# Side-chain replacements in a nanobody designed against an Aeromicrobium lipoprotein

The starting design is a nanobody that lies across the strands and adjoining loops of a lipoprotein from an unclassified Aeromicrobium. All structures and binding effects described here are computed, and none has been measured.

Target, possibly a single domain of the protein: MRPALVTTIIVLGLALGACGDNKEDKMRTIDEVASQARRDIDALAARLGSDPEVREDVITDCTPGQKDSGKDLIYTIHVTIEPGAMDRLKGEIADDLKADGWTVKEDAGSDSVRFAKGDATMGAEVWEDLGKASVGGSGGCVK

Starting nanobody: QVQLQESGGGLVQAGGSLRLSCAASGNIFSLIYVGWYRQAPGKEREFVAAIRLNGSTNYADSVKGRFTISRDNAKNTVYLQMNSLKPEDTAVYYCASNGEEYWGQGTQVTVSS

A model of the two together, with the target as the first chain:
Amino acid sequence: MRPALVTTIIVLGLALGACGDNKEDKMRTIDEVASQARRDIDALAARLGSDPEVREDVITDCTPGQKDSGKDLIYTIHVTIEPGAMDRLKGEIADDLKADGWTVKEDAGSDSVRFAKGDATMGAEVWEDLGKASVGGSGGCVK
Amino acid sequence: QVQLQESGGGLVQAGGSLRLSCAASGNIFSLIYVGWYRQAPGKEREFVAAIRLNGSTNYADSVKGRFTISRDNAKNTVYLQMNSLKPEDTAVYYCASNGEEYWGQGTQVTVSS
Repeated sequence: MRPALVTTIIVLGLALGACGDNKEDKMRTIDEVASQARRDIDALAARLGSDPEVREDVITDCTPGQKDSGKDLIYTIHVTIEPGAMDRLKGEIADDLKADGWTVKEDAGSDSVRFAKGDATMGAEVWEDLGKASVGGSGGCVK
Repeated sequence: QVQLQESGGGLVQAGGSLRLSCAASGNIFSLIYVGWYRQAPGKEREFVAAIRLNGSTNYADSVKGRFTISRDNAKNTVYLQMNSLKPEDTAVYYCASNGEEYWGQGTQVTVSS
């Protein structure tokens, strides 16, 4: 029995500080950041495998128990992969992401690659023997 | 299902140091967001420190400058280095991950004066 992570998409959190002016650069909402992170992680998942299954989709406080500390998205997907997914992840997929402004971080184990762009991070862990991978990350804390 | 295991607790004299570890089963996304919490007898559990997958950290005011949280993604492990320990740091220390969805069983830290 896998943990049933109830996905709560907080589209309309408290509108603290959301007055509308000049929002594109200095006051991105958690909704905007989370939507972008989901799109980026979904795209990576689609490049790596098929039959996506969302495992975690949670918006949480940046500092636990402090509601005004900002919000962050935690988002993970499992996919079914074909043999050679790790080579593609380290090769052509990583090359494409670097061209799209992502930095490759090789601070994970040999079965994983992590990518960073600003405060956002995503990556994949590949389980070749199971024919599966986990793809996930976060959008970064939004105050 | 993610399981978290704390270790590194013990008895230490005031002014001493300990390093706690929180090792996770699963994958690198089991520890996207990790917090350390502590609970002293008769008190509510309180936040100590947190680290995110992107490396950013937060600390409770009571531990800033004395405690350092860090992570080793290759080992799927988060650490809490506790320096300049005080008797009021005595508690069971827990790690929790991903918005407090997963919790460890705790490790006892006792600081004697």

Residues are numbered sequentially along each chain, without an antibody numbering scheme. In binder CDR1, Phe29 and Ile32 rest on the target's strands. CDR2 reaches target Asp72 through Arg52 and target Asp119 through Asn54, while Asn98 of CDR3 meets target Glu56. Binder Tyr33, Tyr37 and Phe47 gather around target Pro64, and framework residues Asn73 and Ala74 hydrogen-bond to target Asp107. Each step makes replacements in the baseline, the best design up to that point, and is compared with it.

Step 1. I28F replaces a CDR1 isoleucine whose backbone hydrogen-bonds to target Glu125. Predicted affinity falls sharply. The model cannot place the variant with confidence, perhaps because a rigid ring does not fit where this backbone approaches the target.

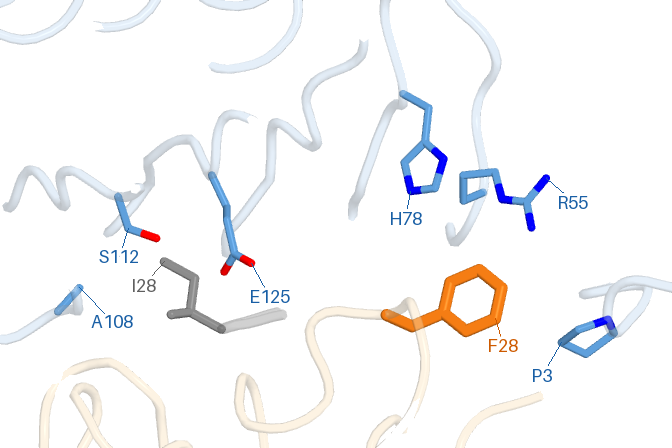
I28F overlaid on the baseline pose near target His78, Ala108 and Glu125, with the old side chain gray, the new one orange and target residues blue. The close-ups each come from a single predicted structure, whose polar contacts are dashed; the text follows the consensus of the predictions, so the two can differ.

Step 2. N98D alters the CDR3 asparagine that hydrogen-bonds to target Glu56 and lies against target Ile74. The variant is far less likely to bind, by the model, and has no reliable pose. Aspartate is similar in size but trades a hydrogen-bond donor for a negative charge, which Glu56 probably repels.

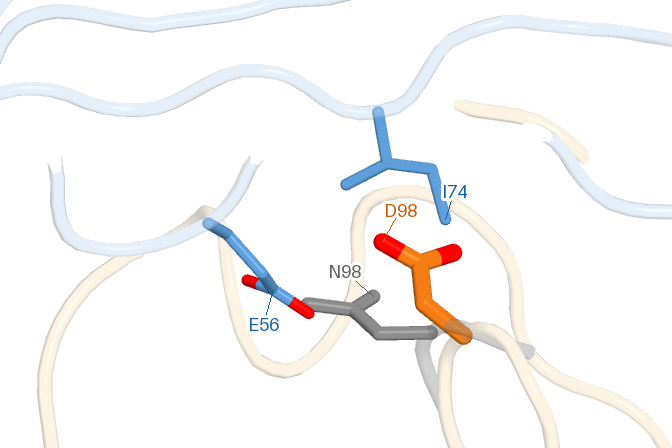
N98D overlaid on the baseline pose, with target Glu56 and Ile74.

Step 3. N54D/N58Y changes two CDR2 residues. Asn54 hydrogen-bonds to the backbone of target Asp119 and touches target Thr121, while Asn58 only grazes target Cys62 and Thr63. The pair is expected to hurt. Asp54 keeps no stable contact, and Tyr58 remains peripheral. Binder Phe29 gains target Met122 but leaves Thr76, Ser134 and Val135. The lost hydrogen bond is a plausible cause, although this step cannot separate the two replacements.

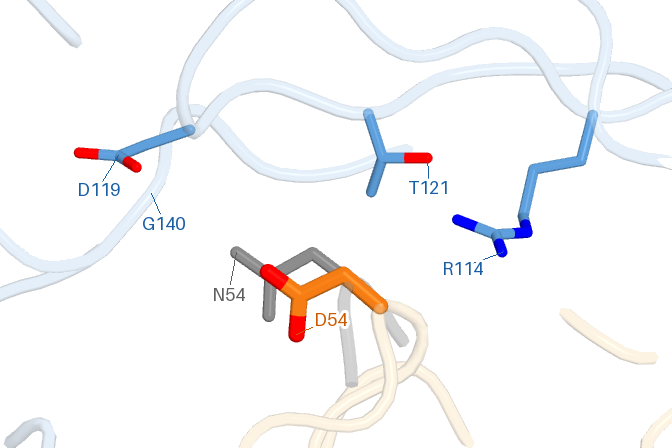
The N54D replacement, with target Arg114, Asp119 and Thr121.

Step 4. R52K/N98L combines changes in CDR2 and CDR3. Arg52 forms a salt bridge with target Asp72 and hydrogen-bonds to the backbone of target Asp61 and Cys62, while Asn98 bonds to target Glu56. Predicted affinity drops steeply, and the placement becomes uncertain. Lysine keeps the charge without arginine's broad array of donors, and leucine has no side-chain donor, so either could contribute.

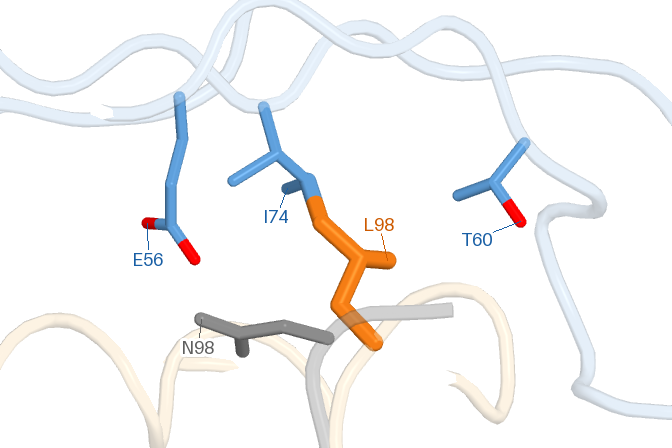
The N98L replacement, with target Glu56, Thr60 and Ile74.

Step 5. N98L is now made alone, at the residue touching target Glu56 and Ile74. By the model, this variant is less likely to bind. Leu98 keeps the contact with Ile74 but loses Glu56, and new hydrogen bonds from binder Tyr33 to the backbone of target Asp61 and Thr63 evidently do not compensate. Together with step 2, this suggests that position 98 needs a donor. The milder loss also implies that R52K added to the damage in step 4.

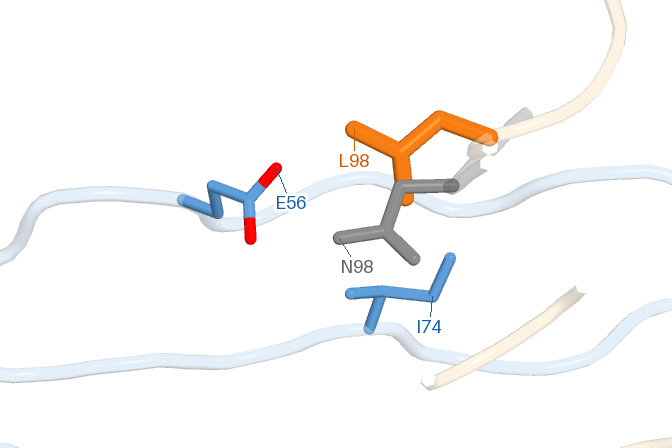
N98L beside target Glu56 and Ile74.

Step 6. N54D, on its own, replaces the amide that contacts target Asp119 and Thr121. It is expected to hurt considerably. Asp54 merely brushes target Arg114, and the nanobody shifts. Binder Ile28 loses its bond to target Glu125, and binder Phe29 leaves target Thr76 and Val135. The likely reason is that aspartate cannot donate to a backbone carbonyl and brings negative charge near Asp119. The contacts do not explain why the loss was smaller with N58Y present.

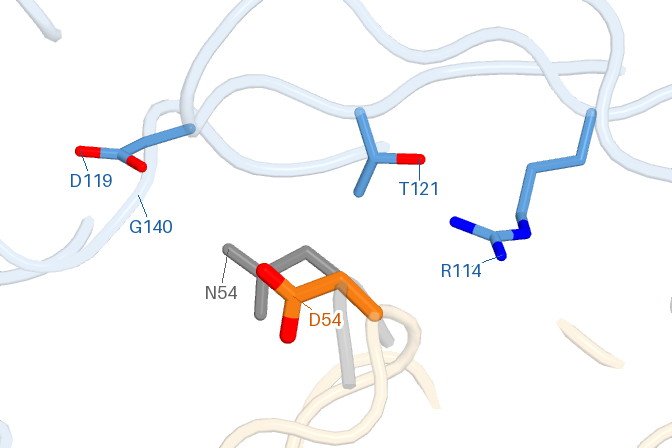
N54D among target Arg114, Asp119 and Thr121.

Step 7. N27L replaces a CDR1 asparagine that lies against target Glu125 and Trp127. Predicted affinity falls a long way, and no dependable pose emerges. Leucine might suit the tryptophan, but it is a poor neighbor for a glutamate and may alter the loop's shape. Without a pose, the cause remains open.

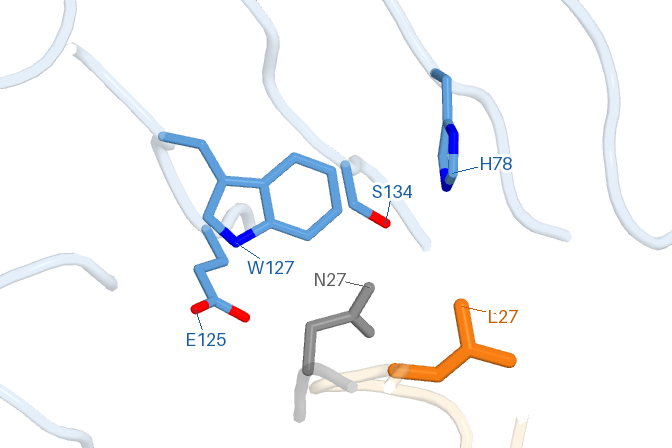
N27L with target His78, Glu125, Trp127 and Ser134.

Step 8. I28L/E101K changes Ile28, whose backbone bonds to target Glu125, and Glu101, a CDR3 residue in marginal contact with target Glu56. The variant is more likely to bind, by the model, and becomes the baseline. Leu28 preserves the backbone bond, and Lys101 forms a salt bridge with Glu56. Turning a like-charge pair into an attractive one is a reasonable explanation, but the share of each replacement is unknown.

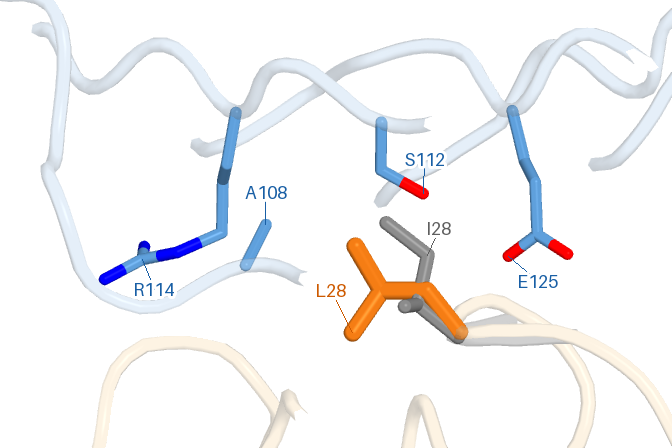
The I28L replacement, with target Ala108, Ser112, Arg114 and Glu125.

Step 9. F29H/R52K alters Phe29, which covers target Thr76, Gly123, Ala124 and Ser134 through Gly136, and Arg52, which engages target Cys62 and Asp72. The combination is expected to hurt badly. The model settles on no clear pose. Histidine is smaller and more polar than phenylalanine and may cover this flat patch poorly, while lysine may miss arginine's bonds. Neither can be blamed alone.

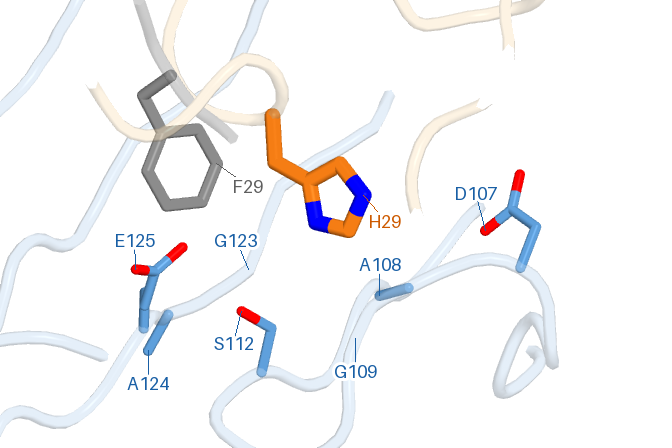
F29H overlaid on the baseline pose, with target Asp107, Gly123, Ala124 and Glu125.

Step 10. N58H replaces an asparagine that, in this baseline, hydrogen-bonds to target Thr63. Predicted affinity is essentially unchanged, and the baseline stays. His58 keeps that bond and adds one to the backbone of target Cys62. At the rim of the interface, an extra bond may do little more than replace one to water.

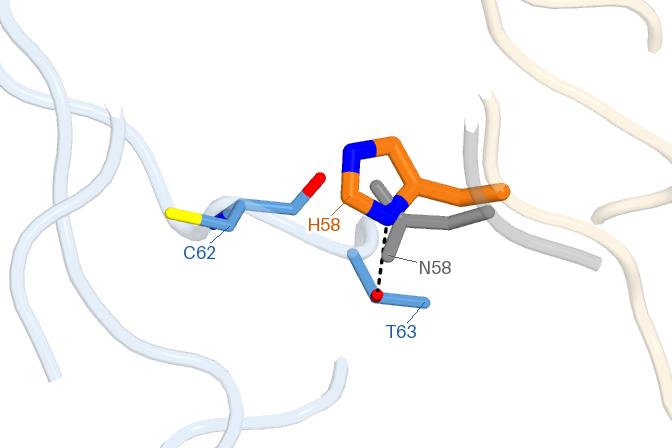
N58H beside target Cys62 and Thr63.

Step 11. G99A adds a methyl group to a CDR3 glycine that scarcely reaches target Thr60 and Ile74. Predicted affinity rises, and the replacement is carried forward. Ala99 now rests against Thr60. The methyl probably fills a small gap, and it may also stiffen the short loop.

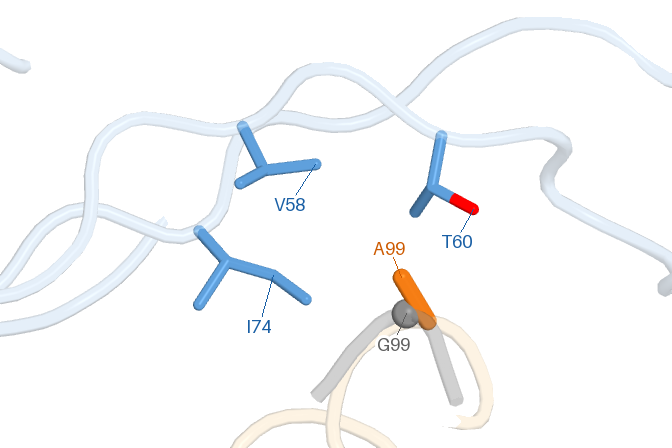
G99A with target Val58, Thr60 and Ile74.

Step 12. N54D is applied to the new baseline, where Asn54 still bonds to the backbone of target Asp119 and touches target Thr121. The model makes this variant much less likely to bind. Asp54 retains only glancing contacts. Binder Phe29 again leaves target Thr76 and Val135, and binder Ala74 loses its backbone bond to target Asp107. As in step 6, the effect spreads to other loops, suggesting that Asn54 helps position the whole nanobody.

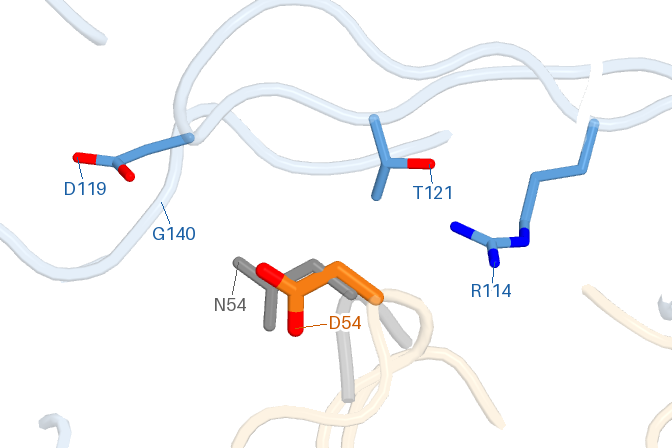
N54D with target Arg114, Asp119, Thr121 and Gly140.

Step 13. L28Y replaces the leucine whose backbone bonds to target Glu125. A large fall in predicted affinity follows. Tyr28 lies against target Trp127 and Ser134, but the backbone bond is gone, and binder Phe29 is drawn off target Thr76, Ser134 and Val135. With step 1, this suggests that an aromatic ring here unseats CDR1, whereas isoleucine and leucine fit.

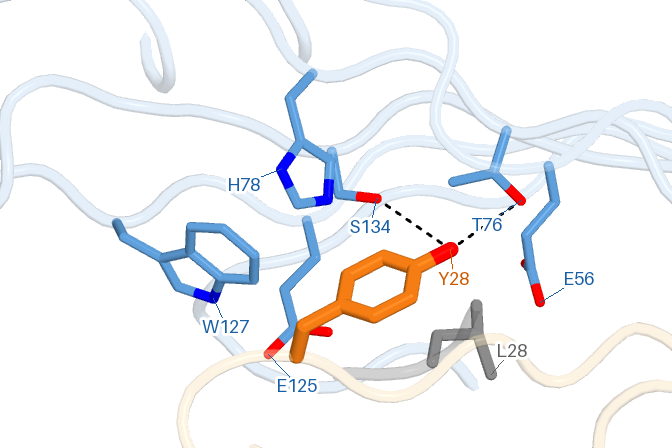
L28Y, with the baseline nanobody overlaid on the new pose near target Glu125, Trp127 and Ser134.

Step 14. K101H replaces the lysine that forms a salt bridge with target Glu56. The change is expected to hurt. His101 hardly reaches Glu56, and binder Ala74 loses its bond to target Asp107. Histidine is shorter and mostly uncharged, so the result supports a role for the lysine's charge in step 8.

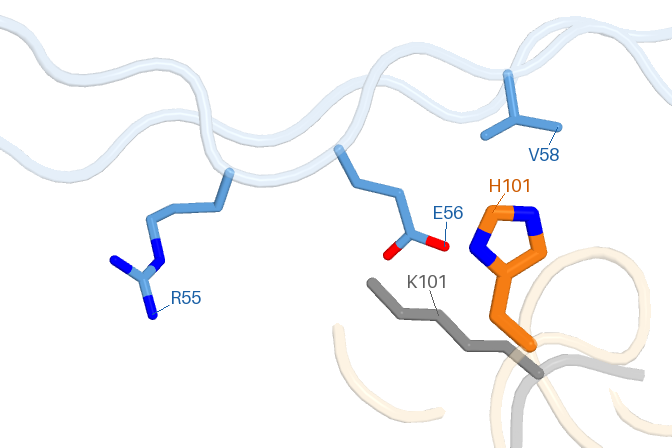
K101H with target Arg55, Glu56 and Val58.

Step 15. N58T changes a residue that now only skims target Cys62 and Thr63. The variant is about as likely to bind, by the model, and is not adopted. Thr58 is equally peripheral. Binder Ala50 gains contact with target Pro64, while binder Ala99 loses target Thr60. As in step 10, position 58 appears tolerant.

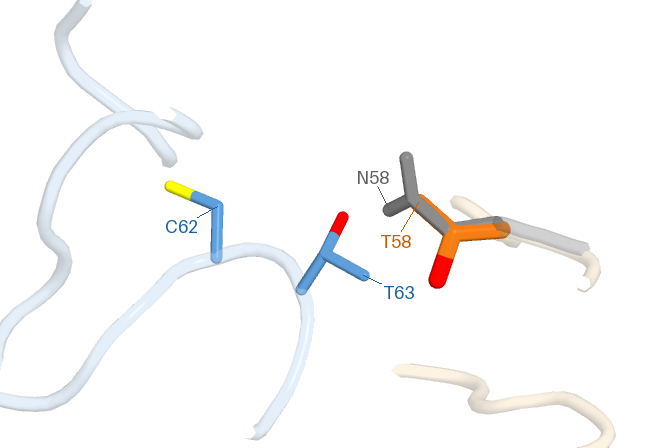
N58T beside target Cys62 and Thr63.

Step 16. Y33L replaces a CDR1 tyrosine that lies against target Pro64 and hydrogen-bonds to the backbone of target Cys62. The replacement is expected to help, and it enters the baseline. Leu33 keeps the proline contact without the hydrogen bond. Binder Ala50 now meets Pro64 too, and binder Asn58 bonds to target Thr63, although binder Arg52 lies less closely against Cys62 and binder Ala74 loses its bond to target Asp107. A smaller nonpolar side chain may let the proline loop settle closer.

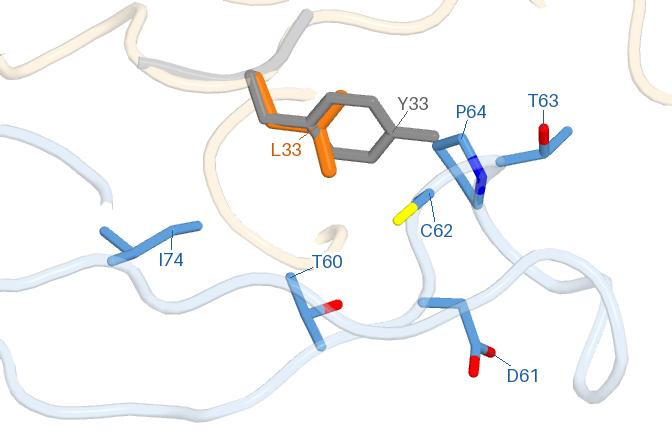
Y33L with target Asp61, Cys62, Thr63 and Pro64.

Step 17. F29Y/L33N replaces Phe29, on the patch around target Gly123 and Val135, and Leu33, against target Pro64. Predicted affinity falls markedly. The nanobody moves, neither new residue holds a lasting contact, and binder Ala50 leaves Pro64. Both replacements put polar groups into largely nonpolar contacts, a probable cost that cannot be divided between them.

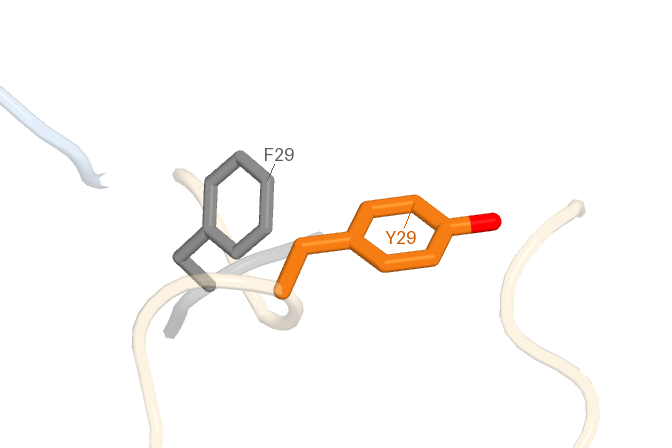
F29Y, with the baseline nanobody overlaid on the new pose and no target residue near enough to draw.

Step 18. I32Q replaces a CDR1 isoleucine touching target Ile74 and Gly137. Predicted affinity holds about level, so Ile32 is retained. Gln32 keeps those contacts and adds hydrogen bonds to target Thr76 and the backbone of target Tyr75. The cost of removing water from the amide may offset the new bonds.

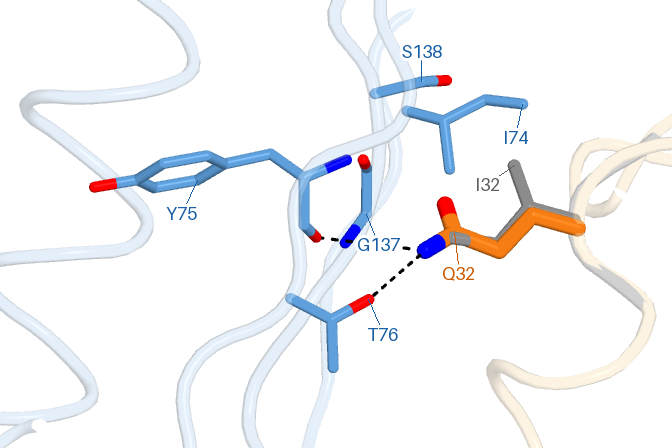
I32Q with target Ile74, Tyr75, Thr76 and Gly137.

The best design overall is the baseline from step 16, which carries I28L/Y33L/G99A/E101K. By the model, it is far more likely to bind than the starting nanobody, and its interface is confidently predicted.

Final nanobody: QVQLQESGGGLVQAGGSLRLSCAASGNLFSLILVGWYRQAPGKEREFVAAIRLNGSTNYADSVKGRFTISRDNAKNTVYLQMNSLKPEDTAVYYCASNAEKYWGQGTQVTVSS

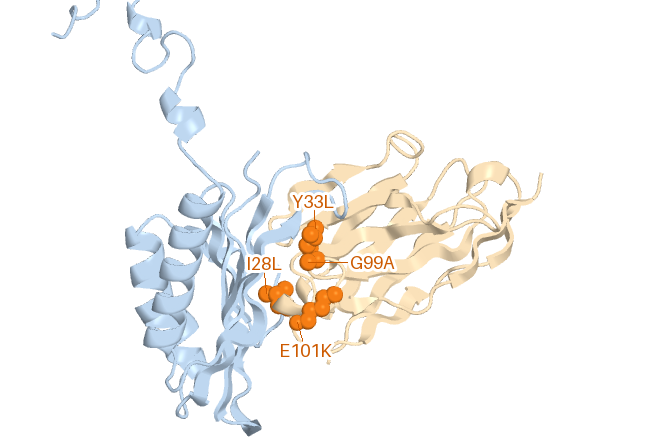
The final complex, with the target pale blue, the nanobody pale orange and the side chains that differ from the start as orange spheres.

On this target, the predictions favor nonpolar binder side chains at two sites. Phe29 covers the strand patch around target Gly123 and Val135. Leu33, preferred to tyrosine, joins binder Tyr37, Phe47 and Ala50 around target Pro64. An aliphatic residue at binder position 28 preserves the backbone bond to target Glu125, and Ala99 supplies a small contact with target Thr60.

Around the target's acidic residues, the predictions favor donors and positive charge on the binder: Asn54 at the Asp119 backbone, Asn98 and Lys101 near Glu56, and Arg52 at the Cys62 backbone. The salt bridges of Lys101 and Arg52 are not evident in the final model, so those pairings are less certain than the hydrogen bonds. Binder positions 32 and 58 accept some variation, but extra hydrogen bonds there bring no predicted gain.

The predictions disfavor aspartate at binder position 54 or 98, leucine at 27 or 98, aromatic rings at 28 and histidine at 101. Lysine at 52 and more polar residues at 29 and 33 also look unfavorable, although they appear only in paired replacements.